# Nanobody variants against P53 and DNA damage-regulated protein 1

Target, P53 and DNA damage-regulated protein 1 from Neoptera: MEISQKSIEYLTAVEKQAEEILTDKNEIIGLDQRRNDTRMGLRHLQKEKPKGKVWMASGPVLIKLSADKAETILKKDQVNTDAEINKIRSDLKVKVNRLRDLEYQSPVPGLTLQPMSGAEMSAINQVLGGHS

Starting nanobody (VHH): EVQLVESGGGLVQPGGSLRLSCAASGFTISSYSMSWVRQAPGKGLEWIGRISSGGSTNYNPSLKSLVTISRDNSKNTLYLQMNSLRAEDTATYYCARMVFFGNFIMFFDHIWGQGTTVTVSS

The two are predicted to dock like this:
């Protein structure tokens, strides 16, 4: 059995692209959780309308701020988180397309690549199509 | 009148264990989510963990293996068990009542106890 350098380079490129796609998917999930927390925290401030200062934690660090400043911070975080999710989704579409291009153009004679499974494609499409 | 009183601090050797208490009065502790928070000398406040009104717990990931939060509803008292203590765990420890929490964002009531000081030194 012979393994050419081109076959090794091809499989390495496919693996790298697949890893980047999975990393981006996980990052979007984490950002969506942060976005949901920010939304609910903002609703809490708007509903309760505290007149004095509040103790807020974002992660493990606590800060004492006015309710107005806390609201401003959460609104800005909301905008930034939305923008970051949208950027990652746009980049992810490019990476998925490149992975499909790589799989279609196998350099190994007689090697037939399997298309992505329906489950794999559905999972990727859910991430890509869940926000536009 | 709502009050929180922490106790059980003191000097402990590295690797030792300590249990802190937080006695609550003026409200029923099981009706609220409660947290432990600490402040090391010269540093800001750091969240340790919480126990929900239903009894489920959630911890700061960096401290999760070292701490356990529990409560005794009949004594209206919250507990923090700390194990394998290190010098960096030297701090004043506070309990606090929560008014909102998610995975990342939390808001606390303005009423806090005086804290109890833990010193980890050989």
């Amino acid at each position: 059995m012979e393994i050419s350098q081109k076959s090794i380079e091809y499989l390495t490129a496919v693996e790298k692209q697949a890893e980047e796609i999975l990393t981006d998917k996980n990052e979007i999930i984490g950002l969506d959780q942060r976005r949901n927390d920010t939304r609910m925290g903002l609703r809490h401030l708007q509903k309760e309308k505290p007149k004095g200062k509040v103790w807020m934690a974002s992660g493990p660090v606590l800060i004492k701020l006015s309710a107005d400043k806390a609201e401003t911070i959460l609104k800005k975080d909301q905008v930034n988180t939305d923008a970051e999710i949208n950027k990652i989704r746009s980049d992810l579409k490019v990476k998925v397309n490149r992975l499909r291009d790589l799989e279609y153009q196998s350099p190994v004679p007689g090697l037939t690549l399997q298309p992505m499974s329906g489950a794999e494609m559905s999972a990727i499409n859910q991430v890509l199509g869940g926000h536009s | 009148e709502v009050q929180l009183v922490e106790s059980g601090g003191g000097l402990v050797q590295p690797g030792g264990s300590l249990r802190l208490s937080c006695a609550a009065s003026g409200f029923t502790i099981s009706s609220y989510s409660m947290s432990w928070v600490r402040q090391a000398p010269g540093k800001g406040l750091e969240w340790i963990g919480r126990i929900s009104s239903g009894g489920s717990t959630n911890y700061n990931p960096s401290l999760k293996s070292l701490v356990t939060i529990s409560r005794d509803n009949s004594k209206n008292t919250l507990y923090l068990q700390m194990n394998s203590l290190r010098a960096e765990d030297t701090a004043t420890y506070y309990c606090a009542r929560m008014v909102f929490f998610g995975n990342f964002i939390m808001f606390f009531d303005h009423i806090w106890g005086q804290g109890t000081t833990v010193t980890v030194s050989s």

The site combined a helical face of the target, from Q33 to E48, with strands that included target W55, A57 and L62. The binder's CDR3 loop spanned both, while its framework residues V37, L45, W47 and W112 gathered around target W55, P60 and L62. Numbering is sequential along each chain and follows no antibody scheme.

The structures and binding effects described here, however plausible, were computed rather than measured. Each step altered CDR3 in the template, meaning the best design up to that point.

## CDR3 across the strands and helix

In step 1, F108M probably impaired binding, according to the prediction. Binder F108 had made a backbone hydrogen bond with target W55 and packed against target W55 and L62. The variant could not be placed reliably, but a flexible methionine may fit that surface less well than a flat ring.

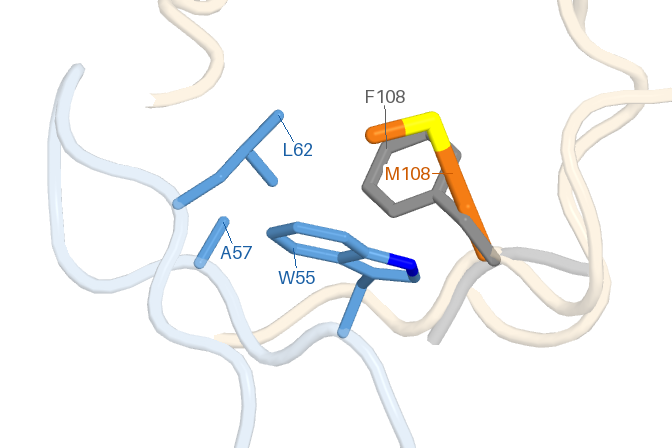
F108M beside target W55, A57 and L62, with the old side chain gray, the new one orange and target residues blue. Dashes in these pictures mark polar contacts in a single prediction; the discussion ignores those that don't recur across predictions.

Upon I105M/H110K in step 2, the complex was predicted to form less readily. Binder I105 had rested on target D37 and S58, while H110 only grazed target W55. No dependable pose emerged, so the loss of branching at 105 could not be separated from the positive charge at 110.

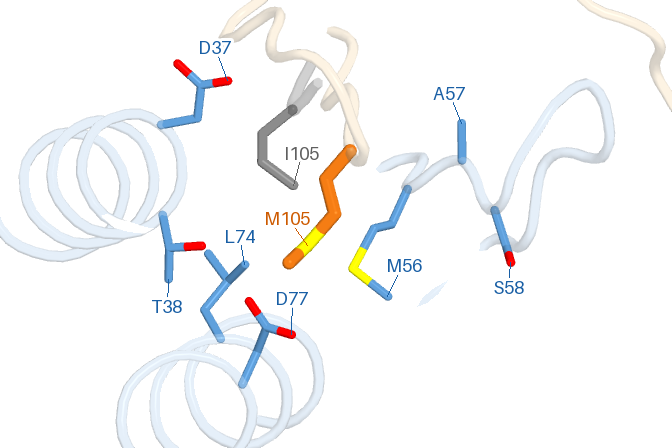
I105M with target D37, T38, M56 and S58.

In step 3, the binder bearing F100H/H110E outperformed the template in the model and replaced it. Binder F100 had covered target M40, G41 and H44, and neighbouring F101 now took over that patch. Neither new residue held a steady contact, and binder F104 lost its backbone hydrogen bond to target G59. The contacts did not clearly explain the gain, and neither change could be credited alone.

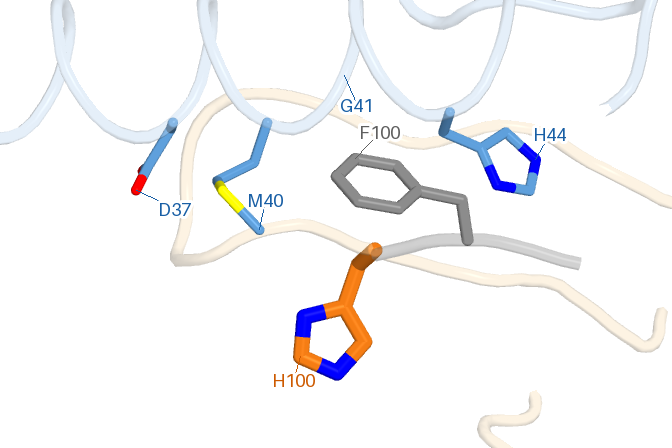
F100H with target D37, M40, G41 and H44.

## The helical face from target D37 to L45

For I105F/F107Y in step 4, predicted binding deteriorated sharply. Binder I105 had lain against target D37 and T38, and F107 against target G41, H44, L45 and M56. The variant's placement was uncertain. Extra bulk at either position, or a hydroxyl in largely nonpolar surroundings, may have been responsible.

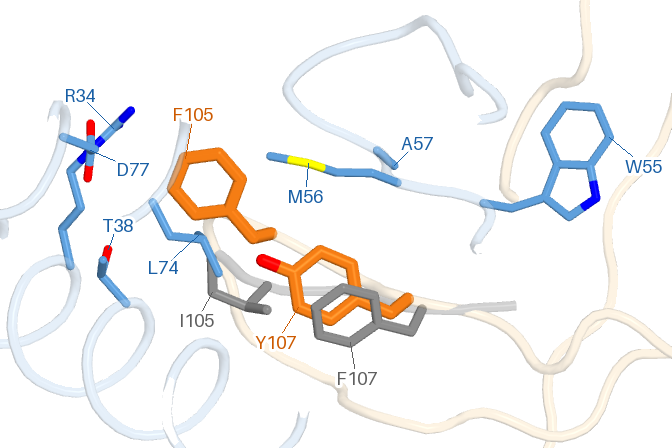
I105F/F107Y with target T38, W55, M56 and L74.

In step 5, V99P was predicted to impair binding severely. Proline kept the valine's contact with target H44, but binder F101 came away from target M40 and G41, and F104 stopped packing against target D37. Proline's constrained backbone may have reshaped the loop beyond it.

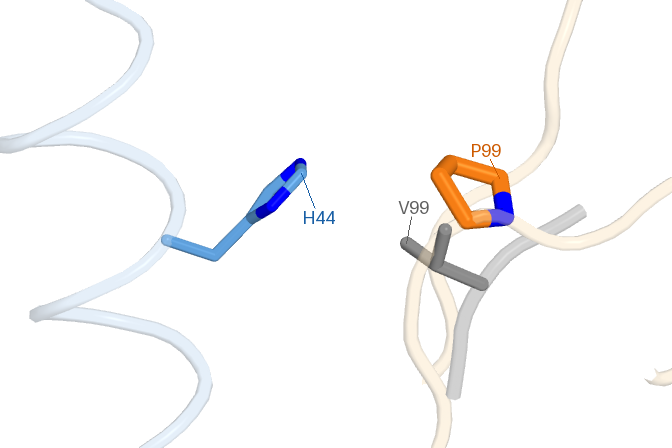
V99P with target H44.

Upon F101P/F107W in step 6, the modelled complex formed far less readily and had no reliable geometry. The changes removed the binder ring covering target D37, M40, G41 and H44 and enlarged the one beside target L45 and M56. Lost packing, a stiffened loop and crowding were all possible causes.

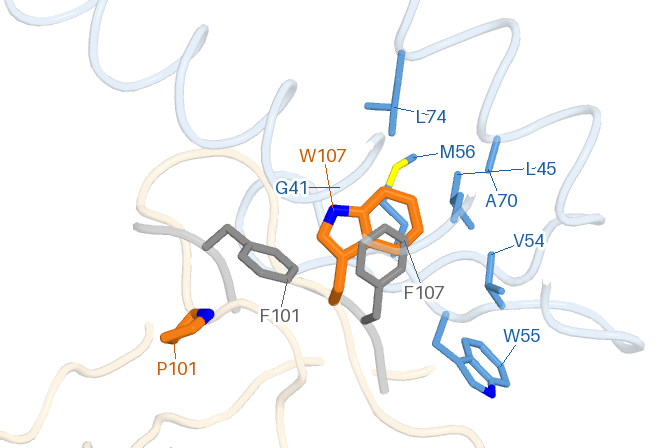
F101P/F107W with target G41, L45, V54 and M56.

In step 7, the binder bearing F107T was computed to underperform the template by a wide margin. No trustworthy pose was obtained. Small, polar threonine presumably could not replace the hydrophobic surface that phenylalanine had offered to target G41, H44, L45 and M56.

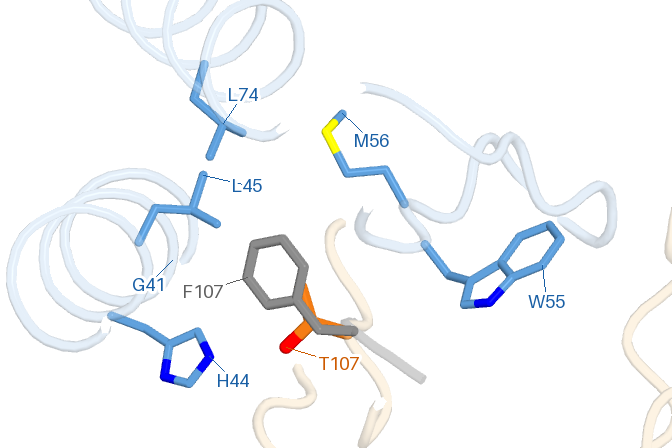
F107T with target G41, H44, L45 and M56.

For G102K/N103Y in step 8, expected binding deteriorated greatly. Binder G102 had only brushed target D37, to which the backbone of N103 was hydrogen-bonded. The new contacts could not be established, but this stretch may need glycine's flexibility or lack room for two large side chains.

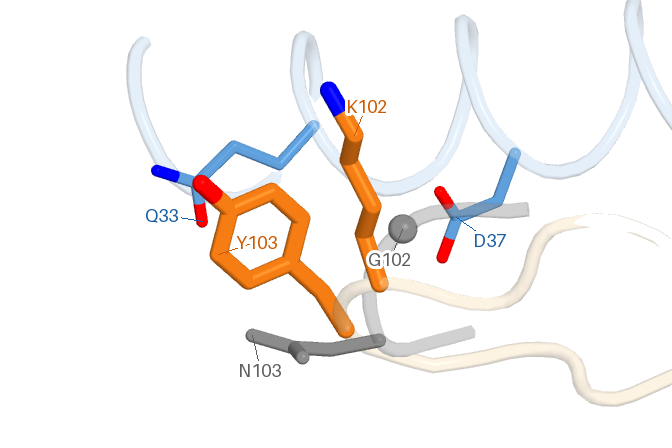
G102K/N103Y with target Q33 and D37.

## The junction of helix and strand

In step 9, M106A/F107I made essentially no difference to predicted binding, and the template was retained. Binder A106 kept the backbone hydrogen bond with target A57 but lost methionine's packing there. Binder I107 touched target V54 in place of the phenylalanine's broader patch. Elsewhere, binder V99 and H100 gained contacts on the helix, while the framework lost some with target P60 and L62.

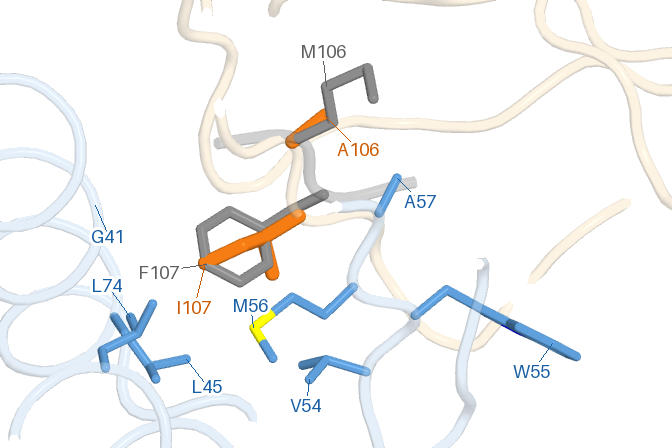
M106A/F107I with target G41, V54, M56 and A57.

Upon F107I alone in step 10, the complex was predicted to form more readily, and this variant became the template. Isoleucine packed against target G41 and V54. Binder V99 reached target E48, and H100 hydrogen-bonded to target D37 and lay against target M40. In exchange, binder V37 left target L62, and binder L45 and W47 lost their backbone bonds to target L62 and P60, respectively.

A compact hydrophobic residue may have let the loop settle against the helix in a way that threonine, also branched but smaller and polar, could not. Comparison with step 9 indicated that M106A had cancelled the benefit.

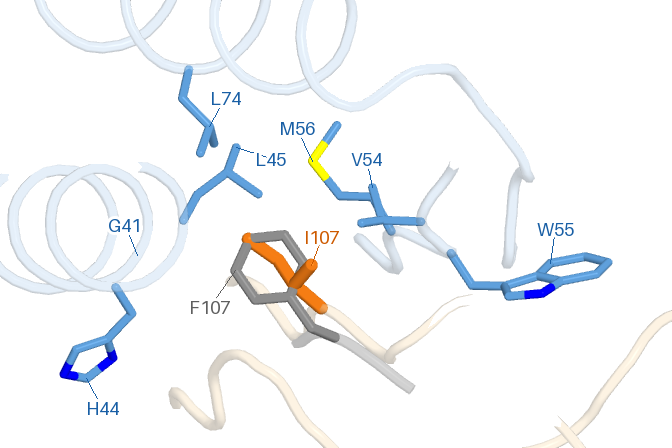
F107I with target G41, L45, V54 and M56.

## The patch around target H44

In step 11, the binder bearing H100F/M106A fell far short of the template in the prediction. Binder H100 had hydrogen-bonded to target D37 and H44, whereas phenylalanine covered the same area without those bonds. Binder A106 again gave up packing against target A57, and V99 lost target E48. Polar and nonpolar losses may have added together.

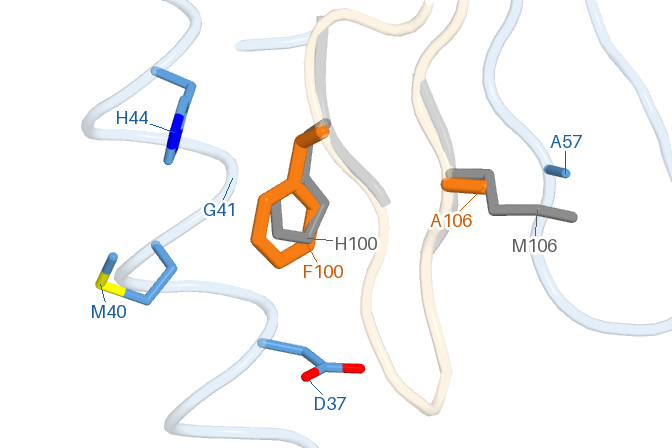
H100F/M106A with target D37, M40, H44 and A57.

For V99P/H100F in step 12, computed binding deteriorated steeply. Binder V99 had contacted target H44, L45 and E48, of which proline retained only H44. Binder F100 still packed against the helix but lacked histidine's hydrogen bonds, and the backbone of I105 lost its bond to target D37. As in step 5, proline may have distorted the loop.

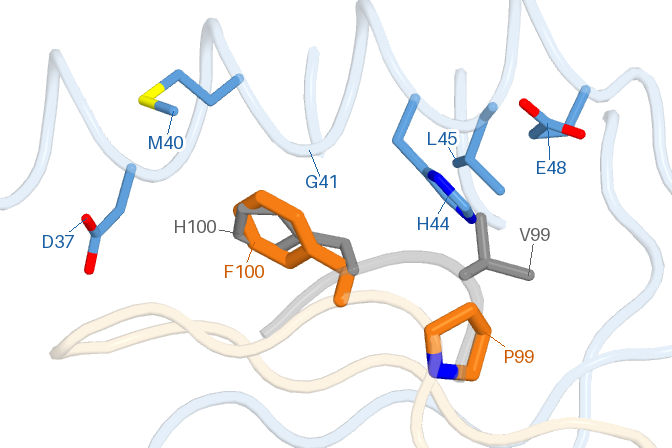
V99P/H100F with target D37, H44, L45 and E48.

## The flanks near target K64 and R34

In step 13, G102E/E110D was expected to impair binding heavily, and the variant had no credible pose. In the template, binder E110 packed against target K53 and K64, hydrogen-bonding to the backbone of the former and forming a salt bridge with the latter. The shorter aspartate may not have reached them. Alternatively, glutamate at 102 may have restricted the loop or been repelled by target D37.

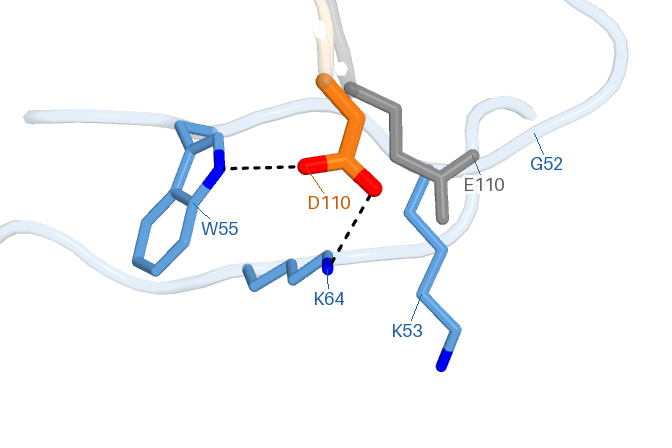
E110D with target G52, K53, W55 and K64.

Upon F104D in step 14, the modelled complex formed much less readily. Binder F104 had lain along target Q33, R34 and D37, with a backbone hydrogen bond to D37. Aspartate lost all of this and only skimmed target A57, and a new contact between binder I107 and target M56 did not compensate. A small acidic group probably suited neither the broad surface nor the nearby target carboxylate.

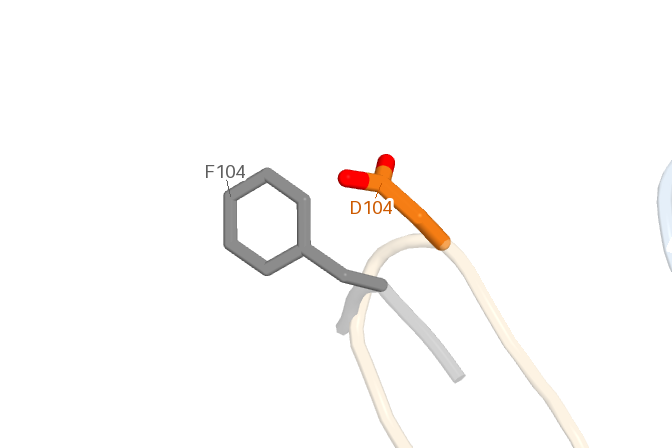
F104D, with the previous binder laid onto the new pose and no target residues drawn.

## Contacts around target D37 and W55

In step 15, the binder bearing H100F/F108M was predicted to underperform the template. Binder M108 preserved the backbone bond to target W55 and the packing against target W55 and L62, although binder W112 lost its own contact with that tryptophan. Position 100 again lost its hydrogen bonds, binder V99 left target E48, and I105 shifted from target M56 to D37.

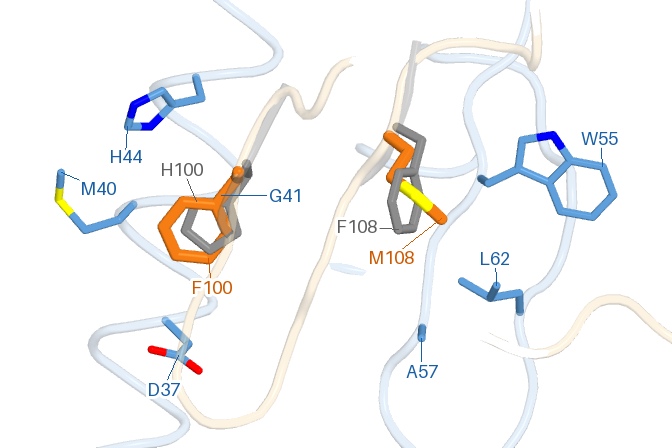
H100F/F108M with target D37, H44, W55 and L62.

For H100F alone in step 16, predicted binding deteriorated. Phenylalanine packed against target D37, M40, G41 and H44, so the cost probably lay in histidine's missing hydrogen bonds and the accompanying shifts. Binder V99 lost target E48, while I105 left target M56 and traded its backbone bond to target D37 for packing. The larger declines in steps 11 and 12 suggested that M106A and V99P had each done further harm.

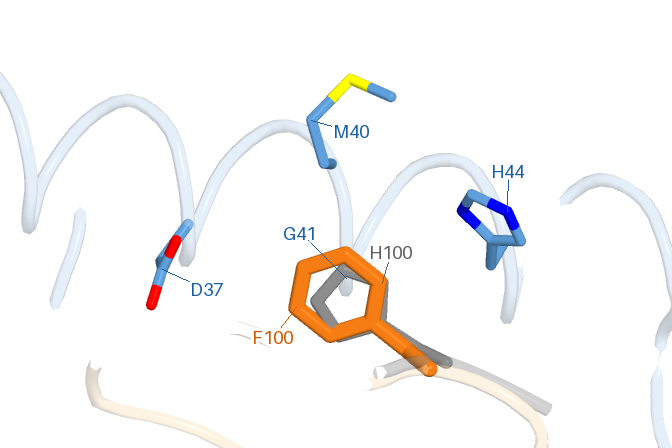
H100F with target D37, M40, G41 and H44.

In step 17, D109M probably impaired binding severely, as judged by the model. Binder D109 had made only glancing contact with target W55, and the variant could not be positioned with confidence, so the contacts did not explain the result. The aspartate may have helped to hold the loop in shape.

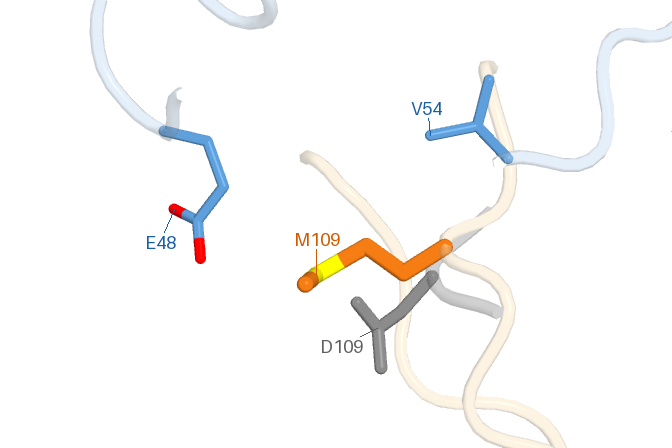
D109M with target E48 and V54, the variant laid onto the earlier design's pose.

## The interface as a whole

The best design was that of step 10, which carried F100H/F107I/H110E. It ranked far above the starting design in predicted binding, and its interface was modelled with moderate confidence.

Final nanobody: EVQLVESGGGLVQPGGSLRLSCAASGFTISSYSMSWVRQAPGKGLEWIGRISSGGSTNYNPSLKSLVTISRDNSKNTLYLQMNSLRAEDTATYYCARMVHFGNFIMIFDEIWGQGTTVTVSS

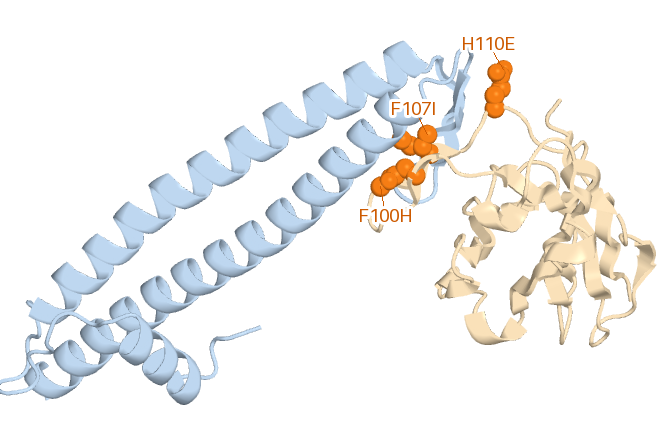
The whole final complex, with the target pale blue, the binder pale orange and the side chains that differ from the start as orange spheres.

Against the target helix, the predictions favored valine at binder position 99, a hydrogen-bonding histidine at 100 for target D37 and H44, and phenylalanine at 104 along target Q33 to D37. Between helix and strand they favored hydrophobic side chains, with methionine over alanine at 106 and isoleucine over phenylalanine at 107. Isoleucine remained at 105, though its alternatives were tested only in paired changes.

Along the strands, the favored design paired the backbones of binder 106 and 108 with target A57 and W55, and covered target W55 and L62 with F108, assisted by framework L45 and W112. Binder E110 complemented target K64, although its contribution was never isolated.

The predictions disfavored proline at binder 99, aspartate at 104, threonine at 107, and methionine at 108 or 109. With less certainty, because these came in pairs, they also disfavored charged replacements for binder G102 and larger aromatic residues at 107.